Varying a minibinder against a Bacillaceae acyl carrier protein

A phenylalanine, the second of two in a row, marks a loop in the binding site of this target, an acyl carrier protein from Bacillaceae. Elsewhere the site mixes acidic side chains with isoleucines and tyrosines. The binder is an 82-residue minibinder.

Target sequence: MTNSQKIKEVLVQLKTEVQTIDSDASWGKAIEKHDLILIGENFNKIDSIEFCHSLKEIHNIDISYGDLLQIIPTLCDSLNMKNEPAFFGEDTSKLAGYYIELF

Starting binder: RLYKRGRATLRLLDADGKELGYMPERIELEVDPAANTARVRATFGDDLVLDLLVDLDDVGPMGRPEVTDIPLPDAKAVISFA

A model of the two together, with the target as the first chain:
């Protein structure tokens, strides 16, 4: 699965680089490099909407959002990354996305 | 300063700072450079639309203003700009 392997490599790269963030400048450089907003108190989380944008625009990986959502749990499990499903509200019948904890 | 990528994310937290687990389907961002403000409209499917005006003078270099005046009790929105 060529896209799946490419996306896995992007997650590994993000994990490594995000662990080095220690200032406003290094945070800004990471965001600029990946065009990806880093969230959480340790800047260690991304949301799947932002991740899909980064994959398409920066990493040239052509994947639909729906296909990305299908593979995120498997990729995260293989990398020991926690992921949390997110919904539009109290109705959990339709998945809105995932938050991914890179470390 | 102005955030040149023109994008934002929004998260909802409860009063204890715990994630509510809601993700917007769509975020619309409109920056007014003259007023140094950003209007953020986050749509959570059909159930909730947050329409927030953020003073960019209050946004630190990490870009994470918290907004507590939202229509959900005991909740706050954390907005990150890029």
């Amino acid at each position: 699965m060529t896209n799946s392997q490419k996306i896995k490599e992007v997650l590994v790269q993000l994990k490594t680089e995000v662990q080095t963030i220690d200032s406003d400048a290094s945070w800004g450089k990471a965001i600029e490099k990946h065009d990806l907003i880093l969230i959480g108190e340790n800047f260690n989380k991304i949301d799947s909407i932002e991740f899909c944008h980064s994959l398409k625009e920066i990493h040239n990986i052509d994947i639909s959002y729906g296909d990305l959502l299908q593979i995120i749990p498997t990729l995260c499990d293989s990398l020991n990354m926690k992921n949390e499903p997110a919904f539009f509200g109290e109705d959990t019948s339709k998945l809105a996305g995932y938050y991914i904890e890179l470390f | 300063r102005l955030y040149k990528r023109g994008r934002a994310t929004l998260r909802l937290l409860d009063a204890d700072g715990k994630e509510l687990g809601y993700m917007p389907e769509r975020i619309e961002l409109e920056v007014d450079p003259a007023a140094n403000t950003a209007r953020v409209r986050a749509t959570f499917g059909d159930d909730l639309v947050l329409d927030l005006l953020v003073d960019l003078d209050d946004v630190g270099p990490m870009g994470r203003p918290e907004v507590t005046d939202i229509p959900l009790p005991d909740a706050k929105a954390v907005i990150s700009f890029a």

All structures and effects on binding here are computed, not measured, and rest on a structure prediction model's assessment of the interface. Each variant is compared with the parent, the best design so far, which stays in place unless a variant improves on it. Replacements are always in the binder, as is any residue not identified as the target's.

What happens when two loop residues change together, as R5H and M62Y?

Prediction: Affinity is expected to stay about the same. Arg5 forms a salt bridge with target Asp35 and a hydrogen bond to the backbone of target Glu32, whereas His5 only rests against that aspartate. Tyr62 keeps the methionine's contacts with target Asp24 and Trp27 and adds their neighbours, while Lys4 pairs with target Glu32. Gains and losses may cancel.

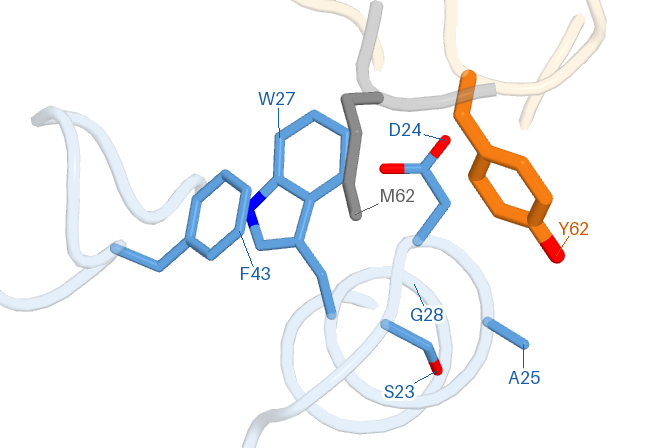
M62Y near target Asp24, Ala25, Trp27 and Gly28, with the old side chain gray, the new one orange and target residues blue. Here and below, any dashes link polar atoms that lie close in one sampled model; only those that persist from model to model count as bonds in the text.

How does E25W, in the second strand, affect binding?

Prediction: There is a large predicted loss. Glu25 lies against target Phe88, and with tryptophan there the model cannot place the binder reliably. An aromatic ring might seem a natural partner for phenylalanine, but the indole may be too bulky, or the glutamate's charge may matter.

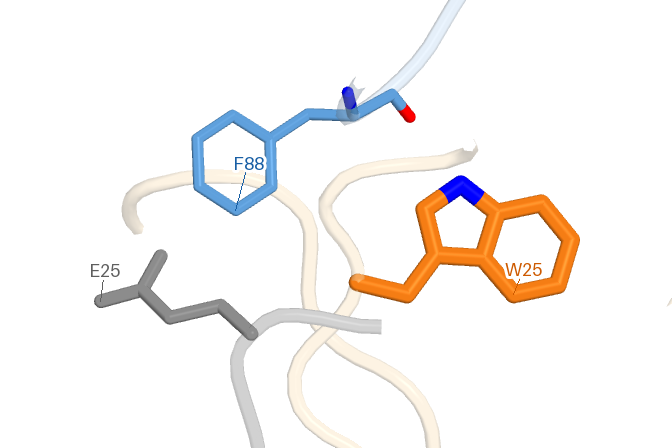
E25W beside target Phe88, with the variant laid onto the parent's pose.

What follows from T9W in the first strand, combined with M62Q?

Prediction: The variant is predicted to bind far worse. Thr9 sits against target Ile37 and Glu50, where tryptophan plausibly lacks room, and glutamine puts a polar group where methionine meets target Trp27. No dependable complex emerges, so the two effects cannot be separated.

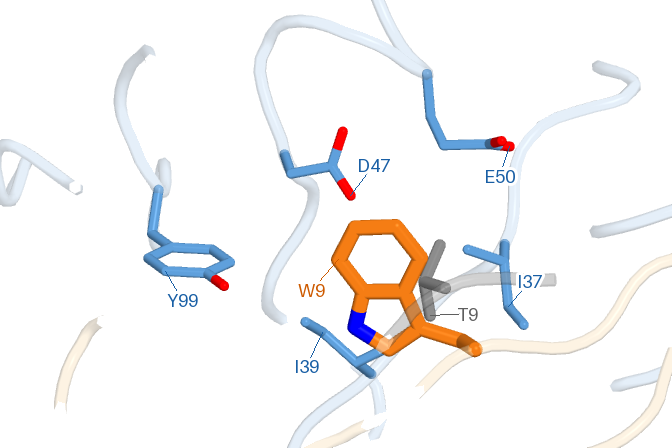
T9W among target Ile37, Ile39, Asp47, Glu50 and Tyr99.

What does M62F do alongside P65V in the fifth strand?

Prediction: Predicted affinity is higher, and this variant becomes the parent. Phe62 retains target Asp24 and Trp27, adds target Ser23 and Phe43, and hydrogen-bonds to the aspartate through its backbone. A phenyl ring probably suits this partly aromatic patch. Position 65 makes no lasting contact before or after, but valine is a better strand former than proline and may share the credit.

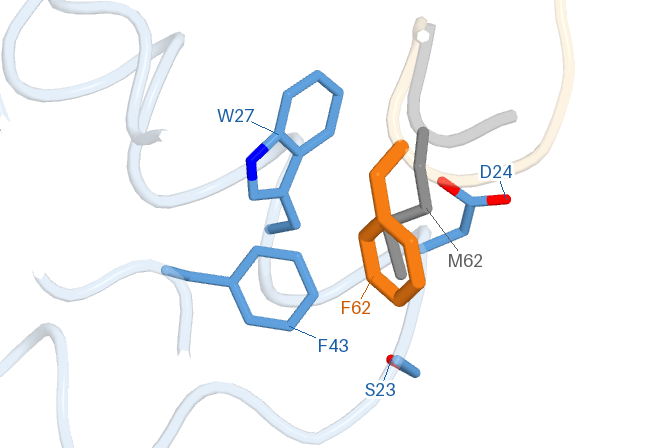
M62F with target Ser23, Asp24, Trp27 and Phe43.

How does the loop replacement G60N fare on this parent?

Prediction: Predicted affinity is essentially unchanged, so glycine stays. Neither residue holds a contact with the target. Nearby, Arg64 gains a hydrogen bond to the backbone of target Leu38, while Phe62 loses its bond to target Asp24, perhaps an even trade.

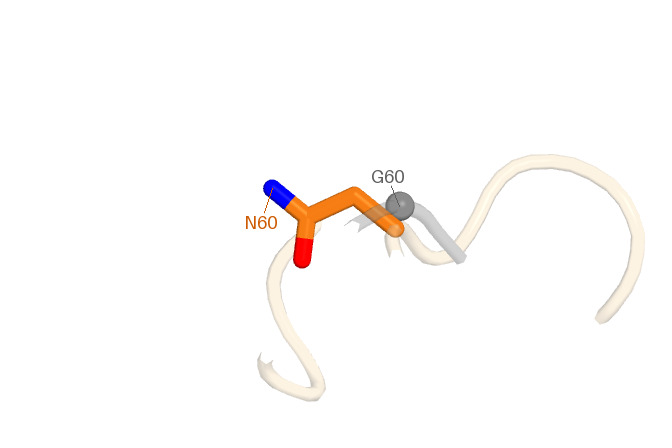
G60N, with no target residue near enough to draw.

What if adjacent loop residues change, as M23F and P24E?

Prediction: Predicted affinity is far lower. Met23 nestles among target Asp47, Ile49, Ala86 and the strand from Ala96 to Tyr99, with its backbone bonded to that of target Phe87. Pro24 only grazes target Ile49. The variant has no trustworthy placement. A rigid ring may not fit where flexible methionine does, and losing proline may also loosen the loop.

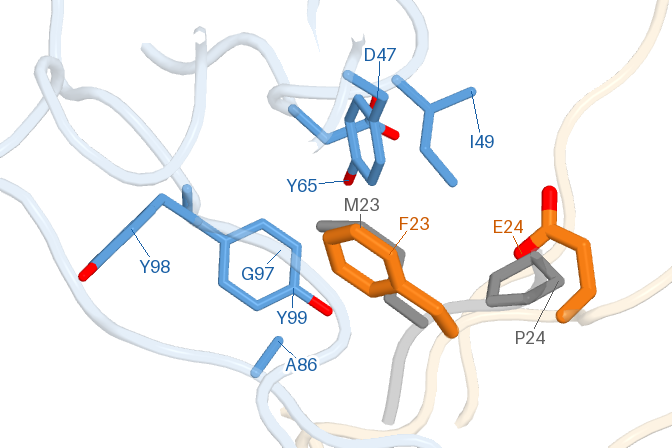
M23F and P24E with target Asp47, Ile49, Ala86, Tyr98 and Tyr99.

How do the loop replacements P24W and G45V turn out?

Prediction: They bring a large predicted loss. Pro24 and Gly45 merely brush target Ile49 and Phe88, respectively, yet the model no longer settles on a complex. Such light contacts do not explain the result. Proline and glycine both have unusual backbone preferences, so loop shape may be at stake.

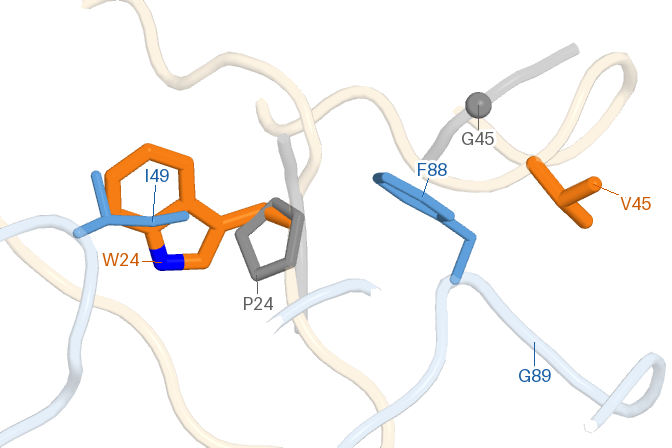
P24W and G45V near target Ile49, Phe88 and Gly89.

What is the effect of A34D in a loop, with S80H in the sixth strand?

Prediction: The variant is predicted to bind about as well as the parent. Position 34 stays off the interface. Ser80 scarcely reaches target Ile37 and Ile39, and the longer histidine leans on the latter. Glu19 gains a salt bridge to target Lys45, but Arg64 loses a hydrogen bond to the backbone of target Gly40.

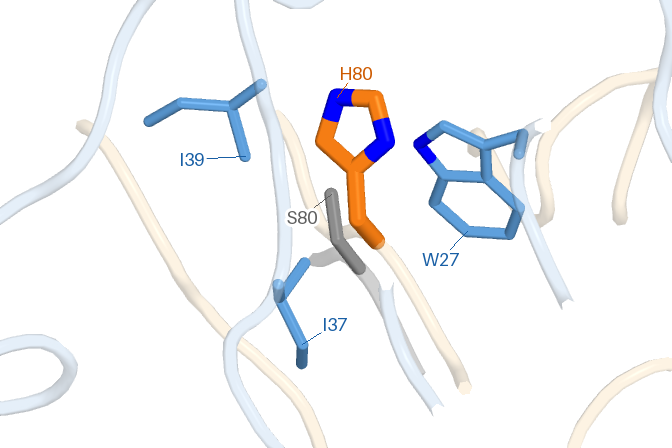
S80H near target Trp27, Ile37 and Ile39.

What comes of pairing G21A with L72I, both in loops?

Prediction: Modelled affinity holds level. Ala21 keeps glycine's backbone hydrogen bond with target Phe87 and adds contact with target Glu84, and Glu19 again pairs with target Lys45. Position 72 has no persistent target partner. A methyl group appears to be tolerated at position 21.

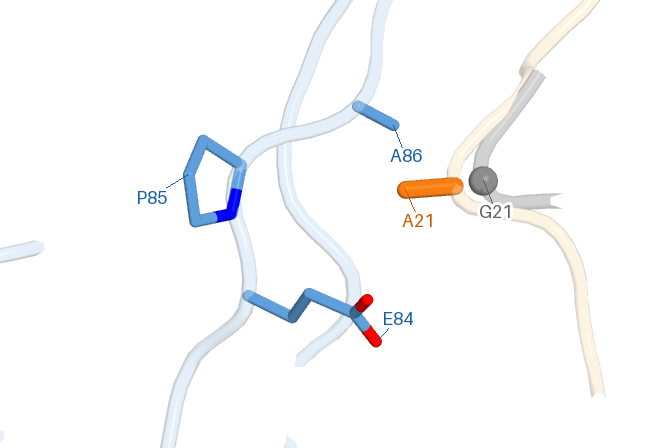
G21A beside target Glu84, Pro85 and Ala86.

How does the design respond to the strand replacements R7L and E25R?

Prediction: It is predicted to bind much worse. Arg7 forms salt bridges with target Asp35 and Glu50 and lies against target His53. Leucine exchanges all this for contact with target Ile37. Arg25 still touches target Phe88, but Tyr22 and Phe44 lose their hold on that ring. Removing a positive charge from an acidic patch is a likely cause, though either replacement could contribute.

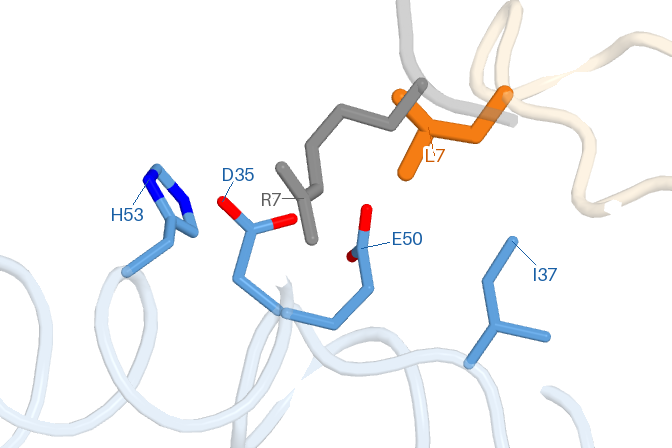
R7L with target Asp35, Ile37, Glu50 and His53.

What about G21Y together with E25L?

Prediction: The predicted loss is large. The parent's Gly21 bonds to the backbone of target Phe87 and its Glu25 meets target Phe88, while the variant finds no convincing arrangement. Tyrosine may crowd the closely paired backbones. However, tryptophan, arginine and leucine at position 25 have now all accompanied steep losses, which suggests that glutamate itself matters.

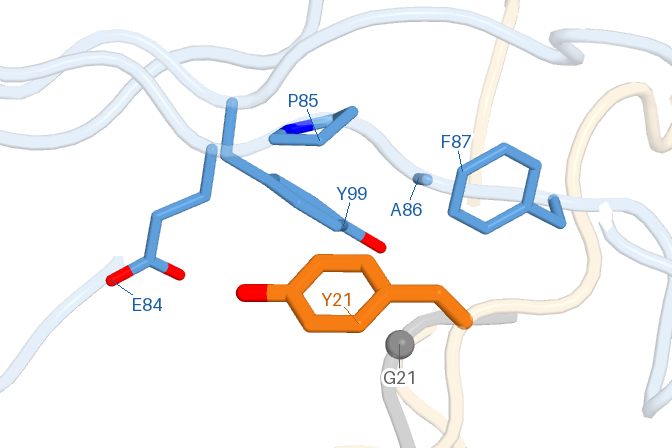
G21Y near target Glu84, Phe87 and Tyr99, with the variant laid onto the parent's pose.

What does S80H do alone?

Prediction: There is no appreciable predicted change. Histidine again turns serine's glancing approach into packing against target Ile39, and Glu19 pairs with target Lys45. Arg11 loses that same isoleucine and Arg64 its bond to target Gly40, so contacts seem simply to be redistributed.

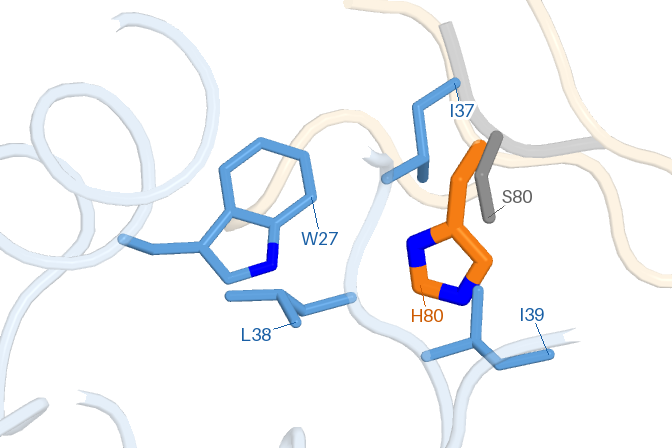
S80H beside target Trp27, Ile37, Leu38 and Ile39.

What happens when G21A is combined with L2P, near the amino terminus?

Prediction: The result is a predicted gain, and both replacements pass into the parent. Leu2 skims target Trp27, whereas Pro2 has no stable contact. Ala21 again touches target Glu84 and preserves the bond to target Phe87, and the Glu19 salt bridge appears. Since G21A with L72I makes no difference, Pro2 may be helping, but neither replacement is tested alone and the contacts leave the gain unexplained.

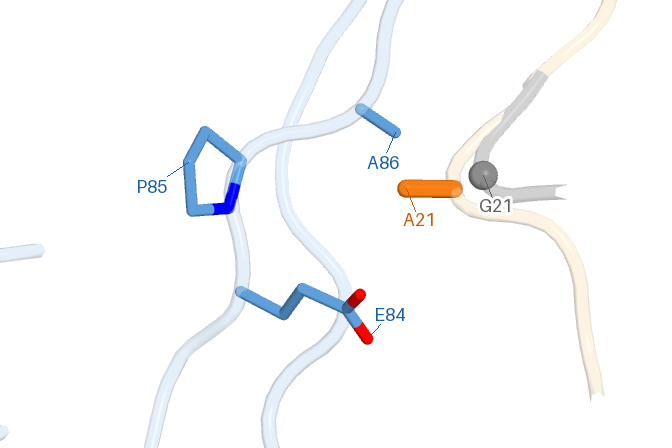
G21A with target Glu84, Pro85 and Ala86.

How does R5L fare with A82Y, at the end of the sixth strand?

Prediction: Predicted affinity is much lower. The binder docks differently, and Leu5 keeps neither the arginine's salt bridge to target Asp35 nor its contact with target Glu32. Ala82 fits against target Ile31 and Ile37, while Tyr82 meets target Ile39 instead. Lost charge, added bulk or both could drive the shift.

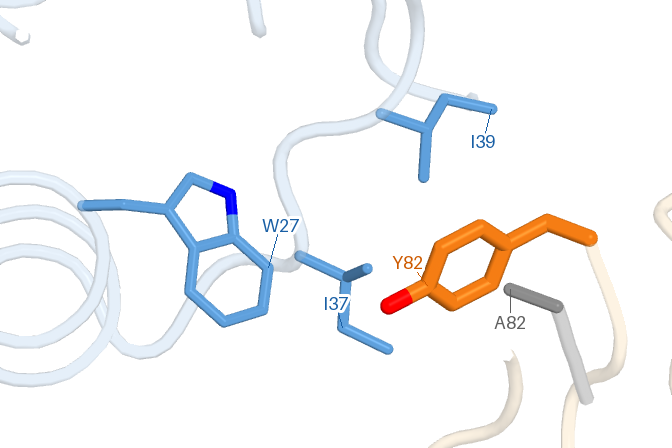
A82Y near target Trp27, Ile37 and Ile39, with the parent laid onto the new pose.

What results from R7M plus F44Q in the third strand?

Prediction: This variant is predicted to bind far worse. Its position on the target is uncertain. Methionine has much of arginine's length but cannot form salt bridges with target Asp35 and Glu50, and glutamine removes the ring that meets target Phe88. Either could account for the drop.

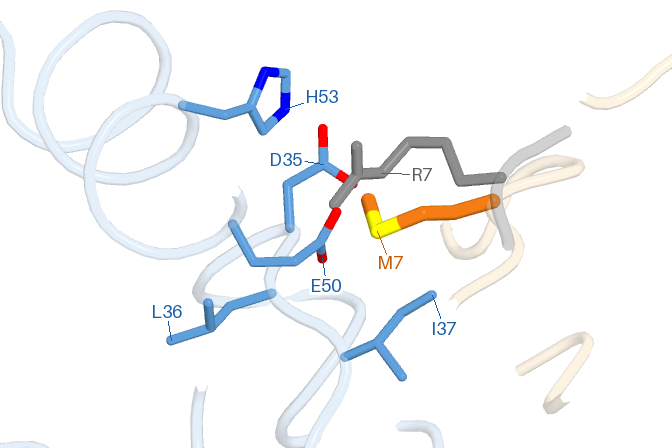
R7M near target Asp35, Glu50 and His53, with the variant laid onto the parent's pose.

What does G60N do now that the parent carries Pro2 and Ala21?

Prediction: The variant is predicted to bind better and becomes the parent. Position 60 still has no steady target partner. Elsewhere, Arg5 gains a hydrogen bond to the backbone of target Leu36 and Arg7 to target His53, although Phe62 loses some contact and Arg11 nears the like charge of target Lys45. The benefit is presumably indirect, perhaps through loop conformation, and its absence in the earlier parent suggests that it depends on the rest of the sequence.

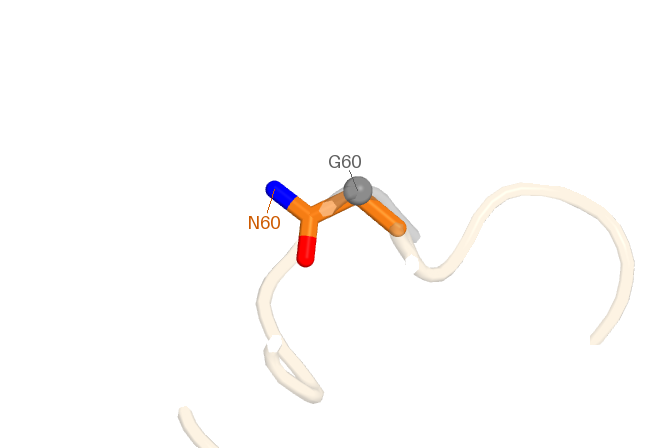
G60N, without any target residue in drawing range.

What is the outcome of N60G together with L72I?

Prediction: Predicted affinity is lower. Neither position engages the target directly, but the preceding contact changes reverse, including the hydrogen bonds from Arg5 and Arg7. This fits an indirect role for Asn60, although a cost from Ile72 cannot be excluded.

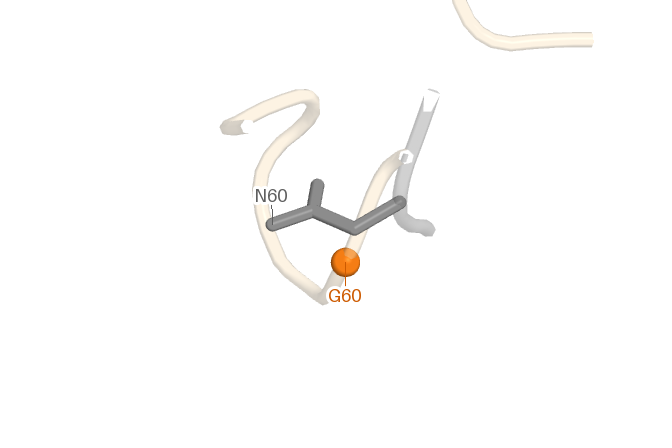
N60G, with no target residue close enough to show.

How do A21F and A82P act together?

Prediction: They give a large predicted loss. Phe21 keeps the backbone bond to target Phe87 and adds target Glu84 and Tyr99, and Pro82 touches target Ile37 as alanine does. Yet Arg11 loses its salt bridge with target Glu84, and Arg5 its bond to target Leu36. The ring may displace Arg11, or proline may distort the strand's end.

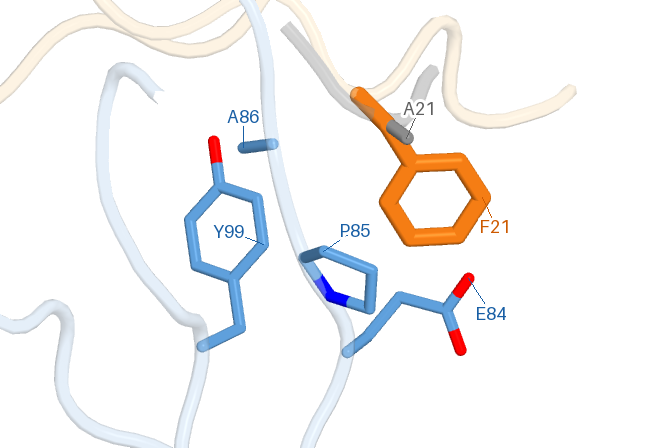
A21F among target Glu84, Pro85, Ala86 and Tyr99.

What happens with the neighbouring loop replacements A21I and Y22W?

Prediction: The variant is predicted to bind worse. The backbone bonds to target Phe87 and Tyr99 survive. Ile21 adds packing against target Glu84 and Phe87. Trp22, like tyrosine, touches target Gly89, and also bonds to its backbone and reaches target Glu90. These extra contacts do not explain a loss, though strain in the loop might.

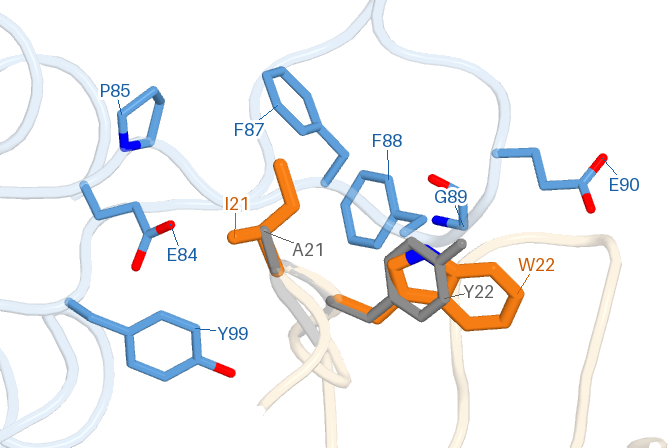
Y22W and A21I with target Glu84, Phe87, Gly89, Glu90 and Tyr99.

The best design overall carries L2P, G21A, G60N, M62F and P65V, and is predicted to bind far better than the starting binder.

Final binder: RPYKRGRATLRLLDADGKELAYMPERIELEVDPAANTARVRATFGDDLVLDLLVDLDDVNPFGRVEVTDIPLPDAKAVISFA

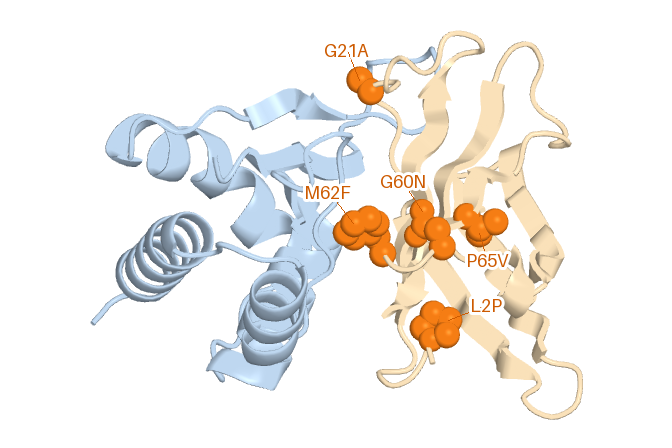
The whole final complex, with the target pale blue, the binder pale orange and side chains that differ from the start as orange spheres.

For this target, the predictions favor a flexible methionine at binder position 23, tucked among target Ile49, Ala86 and Tyr99, in a loop whose backbone pairs with target Phe87. They favor a small residue at 21, tyrosine at 22, and Glu25 and Phe44 against target Phe88. Arginines at 5 and 7 complement target Asp35 and Glu50, supported by salt bridges from Lys4, Arg11 and Glu19. Compact Thr9 and Ala82 suit target Ile37, while Phe62, introduced with Val65, meets target Asp24 and Phe43. Away from the interface, Asn60 is favored once Pro2 and Ala21 are present.

The predictions argue against replacing Glu25. With less certainty, because the evidence comes from paired replacements, they also disfavor hydrophobic residues in place of Arg5 or Arg7, added bulk at 9, 21, 23 or 82, and changes to Pro24, Phe44 or Gly45.